The target is an ABM domain-containing protein from Actinomycetota. Its binding site combines a helical stretch with neighbouring strands and loops, and the binder is a nanobody.

Target sequence: MLIIAGTLRIEKPATEEVLEACRKMMKATHEESGCIDYVFSVDPIDPTVIHVYERWENDESLQAHFSAPHMEPFRSSMASWGVYDQDILKFQIGSTDKLR

Starting nanobody: EVQLVESGGGLVQAGGSLRLFCAASGFTVSSAVMAWLRQAPGKRREWVAYIFSSGEKVYADSVRDRFTISRDNAKNTVSLQMNSLKPEDTAIYFCAASLRPDSYLLFSENAYDHWGQGTQVTVSS

Here is the predicted structure of the unmutated complex.
């Protein structure tokens, strides 16, 4: 199991156009085989920060995601957001327990 | 040793065209994400275009429909055709490569492992 998590920084506060692109991407990605979670969230304190959180069953599912047909429109949309920094990490998960 | 060497920069009139080249050694351009970034005076380095190993191309809004990134696998080169040039395109242009297999967000300079020395493009009005 993999987690992809981190932040994107954009030049101006996230617009409705940015949020709508994220919604479309999230909906399409949840239909992919091996997608467990796929979330973009605007930081509630700093609206120029977007948090990324993804869970994938395995590396094969993540690699298939990079070739998904909805990826190209999303990359093109992100090109217009003014992304100037990113800090995204991949975590290999050995075990998972409920905190409670 | 990985090296990237840019060429083709120069002075050009607004509305003109220029083609930049990037010669790669130490790796195969078809196995990497290849990109062009640029830095205007007093500004941070900004992404211009990239080409994935698959051949998918993505462009910054400011250059879409004017610039074309291309790859020649036989010559192990990447090029940037720049048409309808504007004074705001004046910058040092850098060729960059990401050799990481899971690179998919490539808008910031920390995504790239290797860089060329840069080539100056100056667009006069």
């Amino acid at each position: 199991m993999l987690i992809i998590a981190g932040t994107l920084r954009i030049e101006k506060p996230a617009t409705e156009e940015v949020l709508e692109a994220c919604r479309k991407m999230m909906k399409a990605t949840h239909e992919e085989s091996g997608c467990i979670d796929y979330v973009f969230s605007v930081d509630p304190i700093d609206p120029t920060v977007i948090h990324v959180y993804e869970r994938w069953e395995n590396d094969e599912s993540l690699q298939a995601h990079f070739s998904a047909p909805h990826m190209e429109p999303f990359r093109s949309s992100m090109a217009s957001w003014g992304v100037y920094d990113q800090d995204i990490l991949k975590f290999q998960i050995g075990s998972t327990d409920k905190l409670r | 040793e990985v090296q990237l060497v840019e060429s083709g920069g120069g002075l050009v009139q607004a509305g003109g065209s220029l083609r930049l080249f990037c010669a790669a050694s130490g790796f195969t351009v078809s196995s990497a994400v290849m990109a062009w970034l640029r830095q205007a005076p007093g500004k941070r380095r900004e992404w211009v275009a990239y080409i994935f190993s698959s051949g998918e191309k993505v462009y910054a809004d400011s250059v879409r429909d004017r610039f074309t990134i291309s790859r020649d696998n036989a010559k192990n080169t990447v090029s940037l055709q720049m048409n309808s040039l504007k004074p705001e395109d004046t910058a040092i242009y850098f060729c960059a490569a990401s050799l990481r297999p899971d690179s998919y967000l490539l808008f910031s300079e920390n995504a790239y492992d290797h860089w060329g020395q840069g080539t100056q493009v100056t667009v006069s009005s």

Residues are numbered sequentially along each chain, not by an antibody scheme. All structures and outcomes here are computed predictions, plausible but untested by experiment.

At the start, the nanobody's CDR2 sits against target Glu72 and Arg75, while CDR3 reaches from the helical Phe66, Met78 and Ala79 to the strand running from Tyr84 to Gln86. The framework joins in, with Arg44 forming a salt bridge to target Glu11 and Trp47 resting on target Ala79. Each step mutates the template, meaning the best design so far, and only an improved variant replaces it.

The first step, Ser108 to Arg in CDR3, is predicted to leave the nanobody a poorer binder. The serine lies against target Tyr84 and Asp85, whereas the arginine variant cannot be placed reliably. A nearby aspartate might seem to invite a positive charge, but the long side chain may not fit. The template stays.

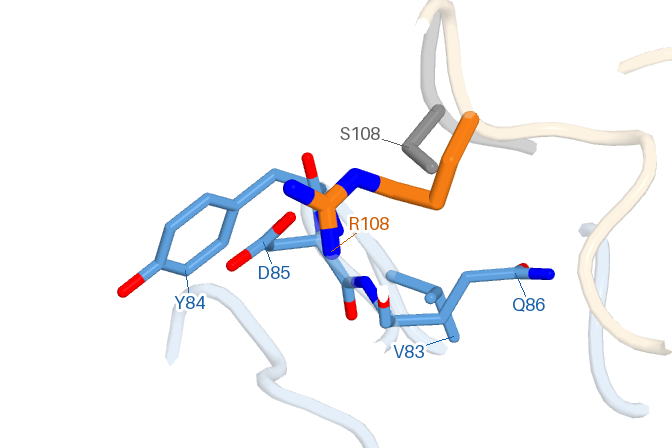
Ser108 (gray) to Arg (orange), laid onto the template's pose, with target Tyr84, Asp85 and Gln86 in blue. Throughout, dashed lines are the polar contacts of just the one model drawn; a bond that most other predictions lack is treated as absent in the text.

As far as predicted binding goes, Asn110 to Ser is about neutral. This CDR3 asparagine hydrogen-bonds to the backbone of target Gln86, which the shorter serine hardly reaches, and binder Arg44 also loses its salt bridge to target Glu11. The contacts do not explain why these losses cost so little. The template keeps Asn110.

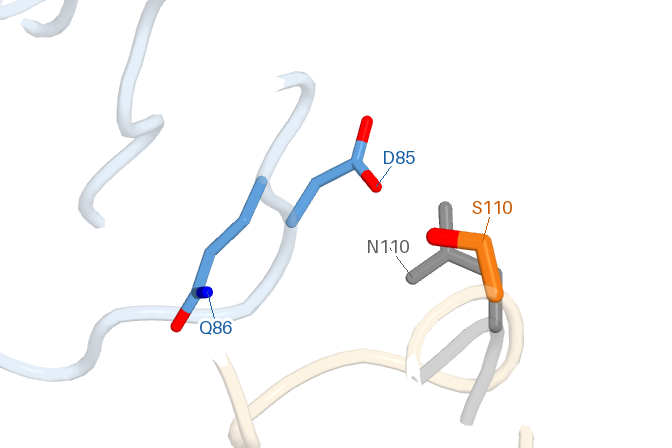
Asn110 to Ser beside target Asp85 and Gln86.

With Leu105 to Gly in CDR3, the nanobody is expected to grip the target better. It gives up leucine's packing against target Met78 and Ile88 but keeps the backbone hydrogen bond to Gln86. Binder Tyr104 now meets target Glu54, binder Phe107 meets target Arg75, and binder Ser108 adds a backbone bond to target Gln86, although binder Asp102 loses its salt bridge to target Lys90. Removing the side chain probably lets the loop settle more comfortably. Gly105 enters the template.

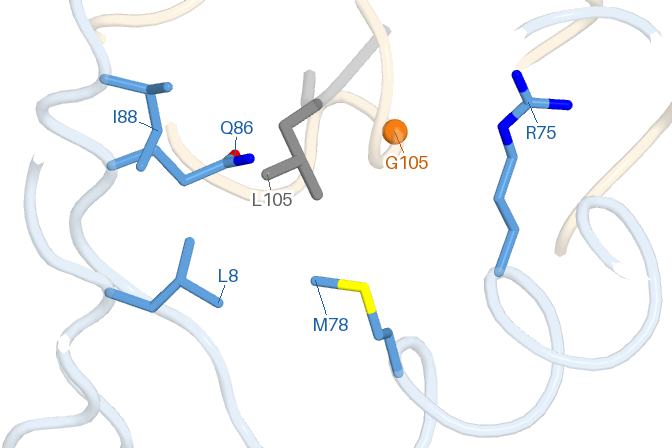
Leu105 to Gly among target Met78, Gln86 and Ile88.

The next step changes Gly105 to Lys, and the computed consequence for complex formation is a large loss. Glycine bonds to target Gln86 through its backbone, while the lysine variant has no dependable pose. A long, charged side chain seems ill suited to a spot where even leucine does worse than glycine.

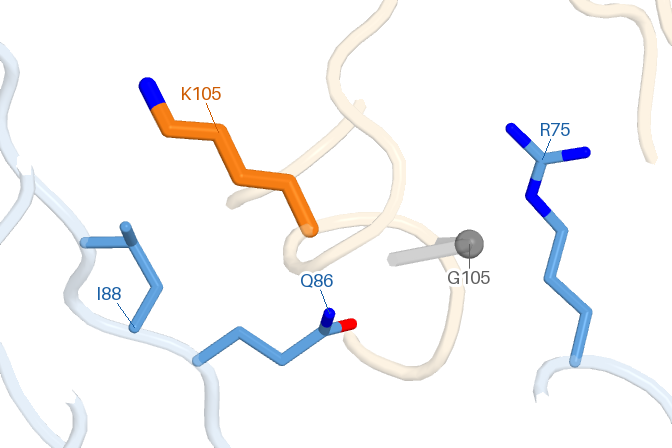
Gly105 to Lys, laid onto the template's pose, near target Arg75, Gln86 and Ile88.

Judged against the template, a variant combining Tyr59 to His and Phe107 to His has a far looser predicted hold. In the template, CDR2's Tyr59 only grazes target Ala79, whereas CDR3's Phe107 nestles among target Arg75, Met78, Ala79 and Val83. The variant's placement is uncertain. Putting polar histidine on that largely nonpolar patch is a plausible cause, but the two mutations cannot be separated, and neither is kept.

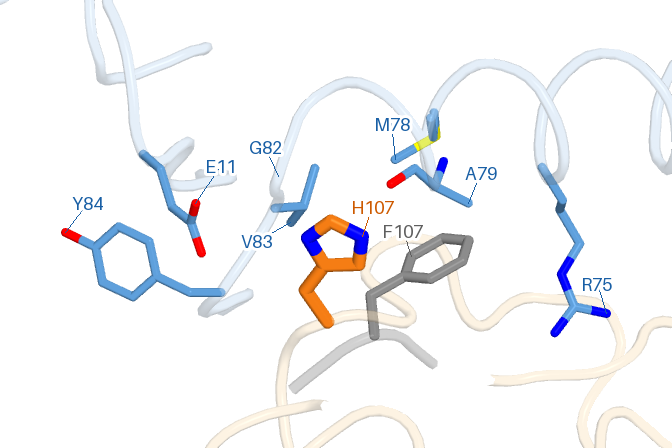
Phe107 to His with target Arg75, Met78, Ala79 and Val83.

Asp102 to Ser, in CDR3, is predicted to make a poorer binder. The aspartate only brushes target Phe66, while the serine makes a backbone hydrogen bond to target Arg75. Binder Pro101 and Tyr104 gain packing, but binder Phe107 loses its contact with target Arg75 and binder Ser108 loses a hydrogen bond to target Gln86. The loop appears to shift, perhaps trading useful contacts for lesser ones. Asp102 stays.

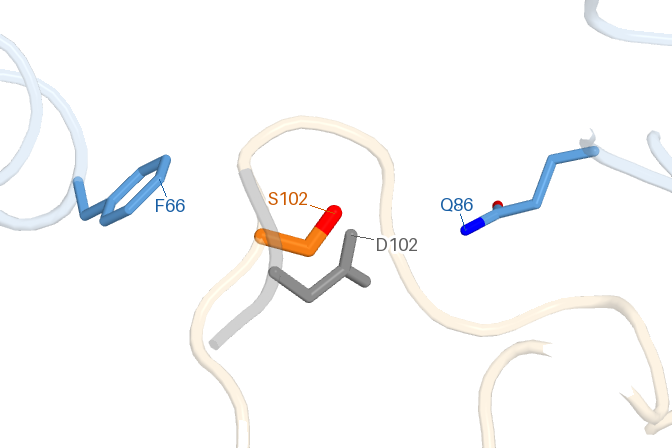
Asp102 to Ser near target Phe66 and Gln86.

For modelled binding, Ser108 to Ala is beneficial. Alanine retains the packing against target Tyr84 and Asp85 and the backbone hydrogen bond to Gln86, losing only the bonds made by serine's hydroxyl. A hydroxyl must shed water to enter an interface, and its bonds here may not repay that cost. Together with the arginine result, this suggests a place for a small nonpolar residue. Ala108 is carried forward.

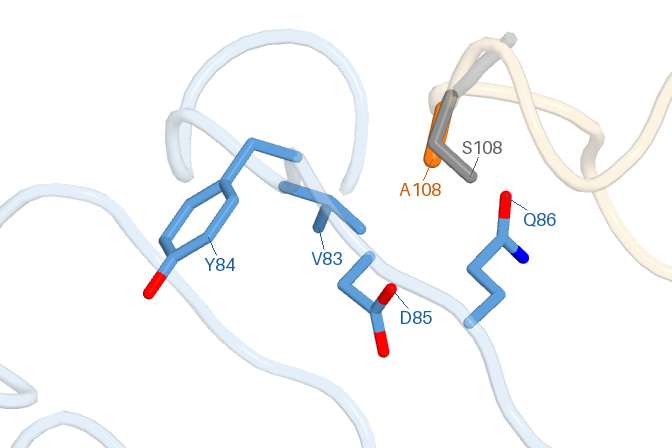
Ser108 to Ala against target Tyr84, Asp85 and Gln86.

With Tyr104 to Met in CDR3, the predicted grip improves. Tyrosine hydrogen-bonds to target Glu54 and leans on Phe66, while methionine instead reaches target Leu8, Phe40, Val52 and Met78. These form a hydrophobic cluster, whose shape a flexible, nonpolar chain can probably follow better than a rigid ring. Met104 joins the template.

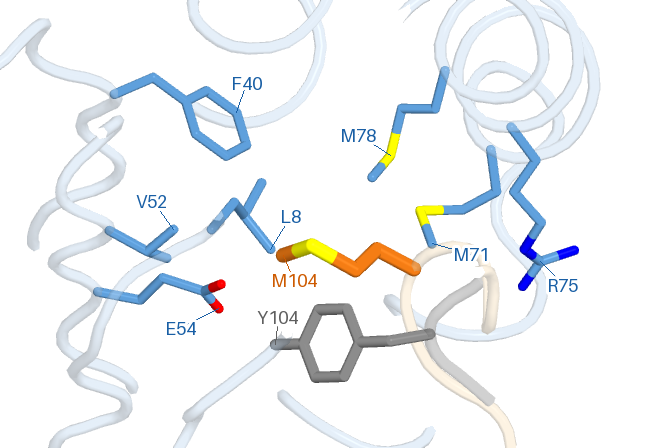
Tyr104 to Met among target Leu8, Phe40, Val52, Glu54 and Met78.

Changing Phe52 to Arg in CDR2 gives a firmer computed hold than the template's. Both side chains lie against target Arg75, and the new one brings a like charge close to it. Arginines can stack, and binder Glu56 might offset the repulsion, but the contacts do not really explain the gain. The template takes Arg52.

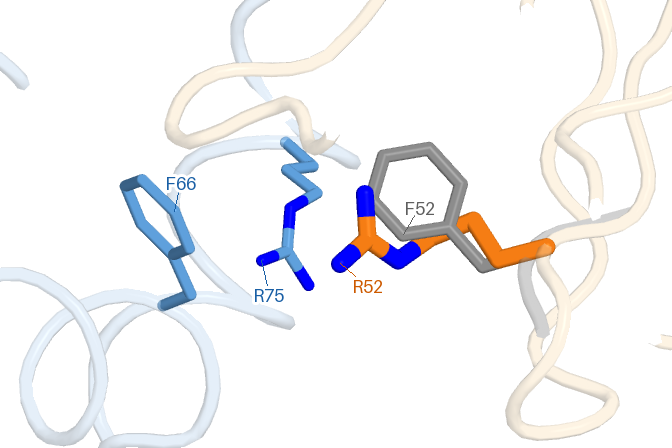
Phe52 to Arg beside target Phe66 and Arg75.

Met104 to Lys is predicted to leave a much poorer binder. Methionine sits among target Leu8, Phe40, Val52 and Met78, and with lysine no trustworthy pose emerges. The two side chains are similarly long and flexible, so the likely difficulty is burying a charge in nonpolar surroundings. Met104 stays.

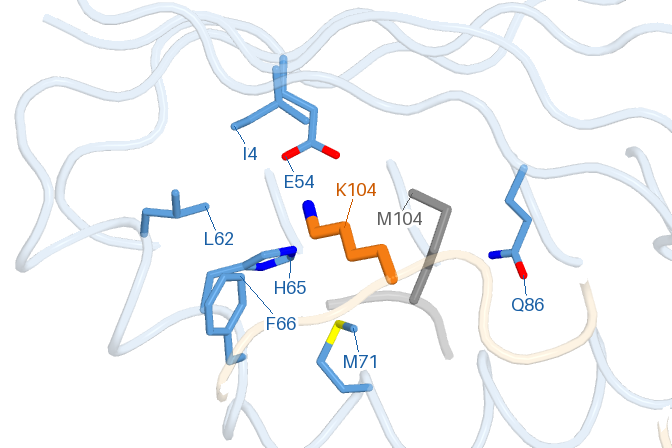
Met104 to Lys, laid onto the template's pose, near target Glu54, His65, Phe66 and Met71.

Returning Gly105 to Leu is strongly detrimental to predicted binding. Leucine keeps the backbone bond to target Gln86 and adds packing against Leu8, Met78, Gln86 and Ile88. However, binder Met104 exchanges target Leu8 for Met71, binder Pro101 leaves target Phe66, and framework Asp61 loses its hydrogen bond to target Ser80. The leucine may win its contacts by displacing its neighbours, so it pays to look beyond the mutated residue. Gly105 is retained.

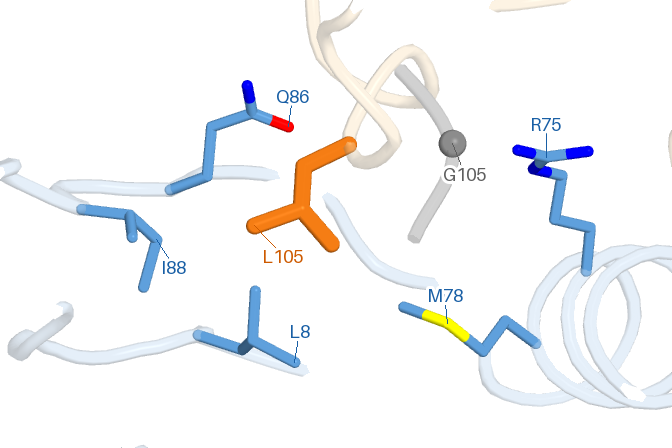
Gly105 to Leu among target Leu8, Met78, Gln86 and Ile88.

With the reversal of Met104 to Tyr, the nanobody is expected to grip less well. Tyrosine regains its hydrogen bond to target Glu54 and touches Met71, but abandons the hydrophobic cluster. Binder Asp61 again loses its bond to target Ser80, and binder Pro101 its contact with target Phe66. Filling the cluster appears to be worth more than the polar bond, and the template is unchanged.

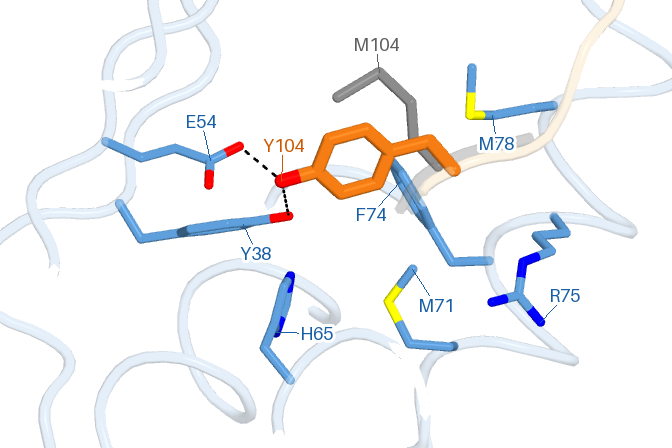
Met104 to Tyr with target Glu54, Met71 and Met78.

Pairing Glu56 to Arg in CDR2 with Glu109 to Met in CDR3 brings a large loss in modelled complex formation. Binder Glu56 forms a salt bridge with target Arg75, despite lying near target Glu72, while binder Glu109 has no lasting contact. The variant cannot be positioned with confidence. Replacing the bridge with another positive charge may be responsible, though this step does not isolate it. Both glutamates stay.

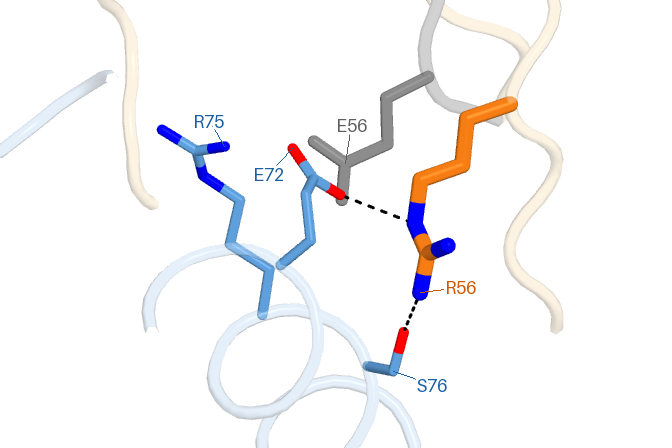
Glu56 to Arg near target Glu72, Arg75 and Ser76.

Judged against the template, the variant with Val58 to Leu and Leu106 to Asn has a firmer predicted hold. In CDR2, valine scarcely reaches the target helix, while the longer leucine rests on its Arg75 and Ser76. In CDR3, residue 106 only skims target Gln86 either way. Binder Asp102 takes over from Pro101 and Ser103 against target Phe66, and binder Met104 gains a backbone bond to target Arg75 while losing touch with Leu8. Better reach at position 58 may help, but either mutation could contribute, and both are carried forward.

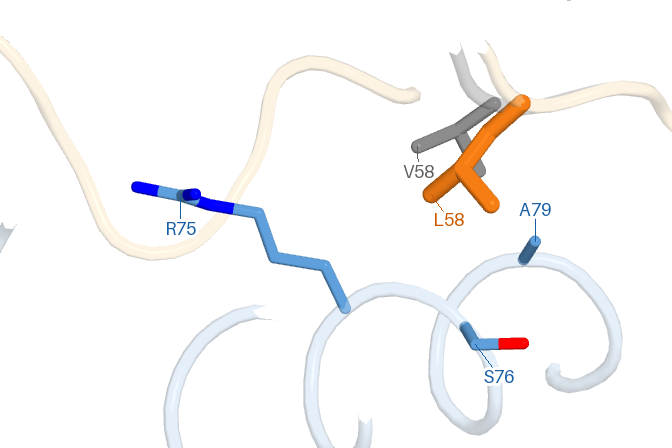
Val58 to Leu beside target Arg75, Ser76 and Ala79.

Arg52 to Trp together with Phe107 to Met is predicted to make a far poorer binder. Tryptophan still lies against target Arg75, and methionine touches the same target residues as phenylalanine. Only the hydrogen bond from binder Asp61 to target Ser80 disappears, which hardly explains so large a drop. The fit may be poorer at either position, and neither mutation is kept.

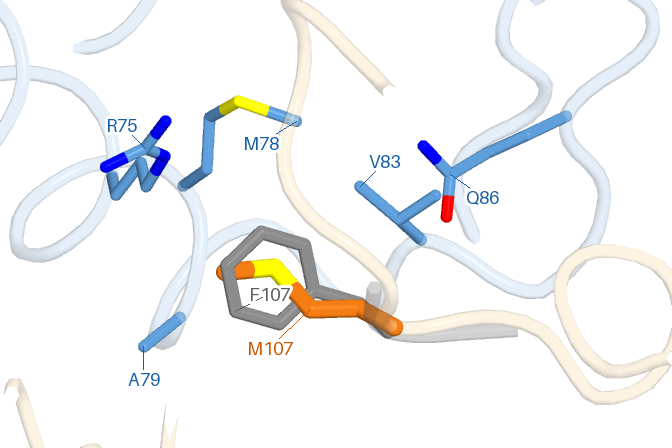
Phe107 to Met among target Arg75, Met78, Ala79 and Val83.

As far as computed binding goes, Asn110 to His is detrimental. Asparagine lies against target Asp85 and hydrogen-bonds to both it and the backbone of Gln86, whereas histidine keeps only the bond to Asp85. Elsewhere, binder Asp102 gains a salt bridge to target Arg75, binder Phe107 replaces Ala108 in packing against target Gln86, and binder Asp61 loses its bond to target Ser80. Since the smaller serine is tolerated in an earlier template, the ring may be too bulky here. Asn110 stays.

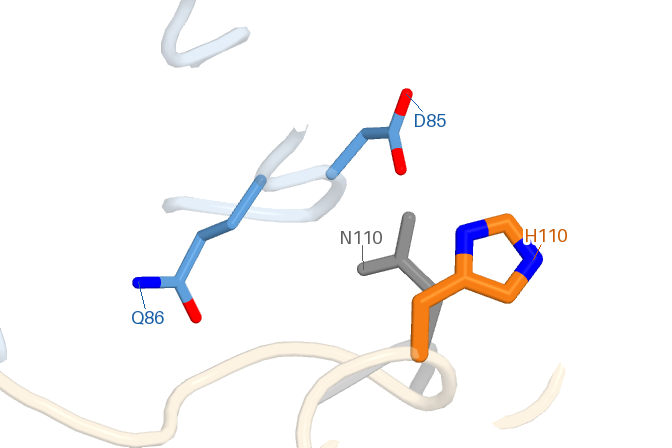
Asn110 to His beside target Asp85 and Gln86.

The best design overall carries Phe52 to Arg, Val58 to Leu, Tyr104 to Met, Leu105 to Gly, Leu106 to Asn and Ser108 to Ala. It is predicted to bind far better than the starting nanobody, and its interface is modelled with confidence.

Final nanobody: EVQLVESGGGLVQAGGSLRLFCAASGFTVSSAVMAWLRQAPGKRREWVAYIRSSGEKLYADSVRDRFTISRDNAKNTVSLQMNSLKPEDTAIYFCAASLRPDSMGNFAENAYDHWGQGTQVTVSS

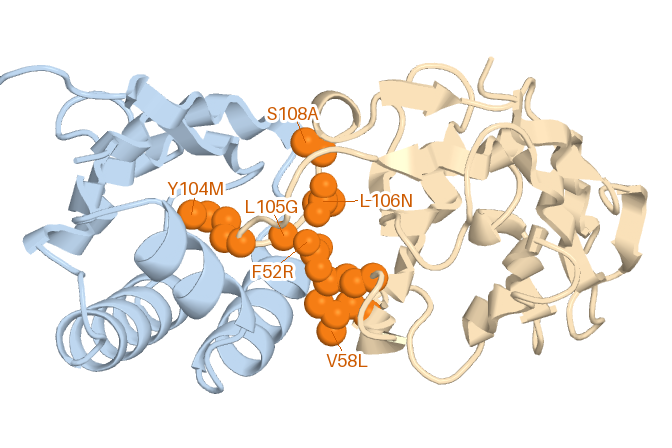
The whole final complex, with the target pale blue, the binder pale orange and the side chains that differ from the start as orange spheres.

For this target, the predictions favor a CDR3 that lies close along the strand, with the backbones of binder residues 105, 107 and 108 bonded to target Gln86. That arrangement does best with glycine at 105 and a small nonpolar alanine at 108. Larger hydrophobic side chains belong beside them: a flexible methionine at 104, facing target Phe40 and Met78, and probably phenylalanine at 107, over target Met78, Ala79 and Val83. A compact polar residue suits binder position 110, and aspartate is preferred to serine at 102.

Around target Arg75, the favored CDR2 has arginine at 52, glutamate at 56 and leucine at 58, although the evidence for 56 and 58, as for 106 and 107, comes only from paired mutations. The predictions argue against bulk at binder positions 105 and 108, lysine or tyrosine at 104 and histidine at 110, even when the new side chain offers an extra contact of its own.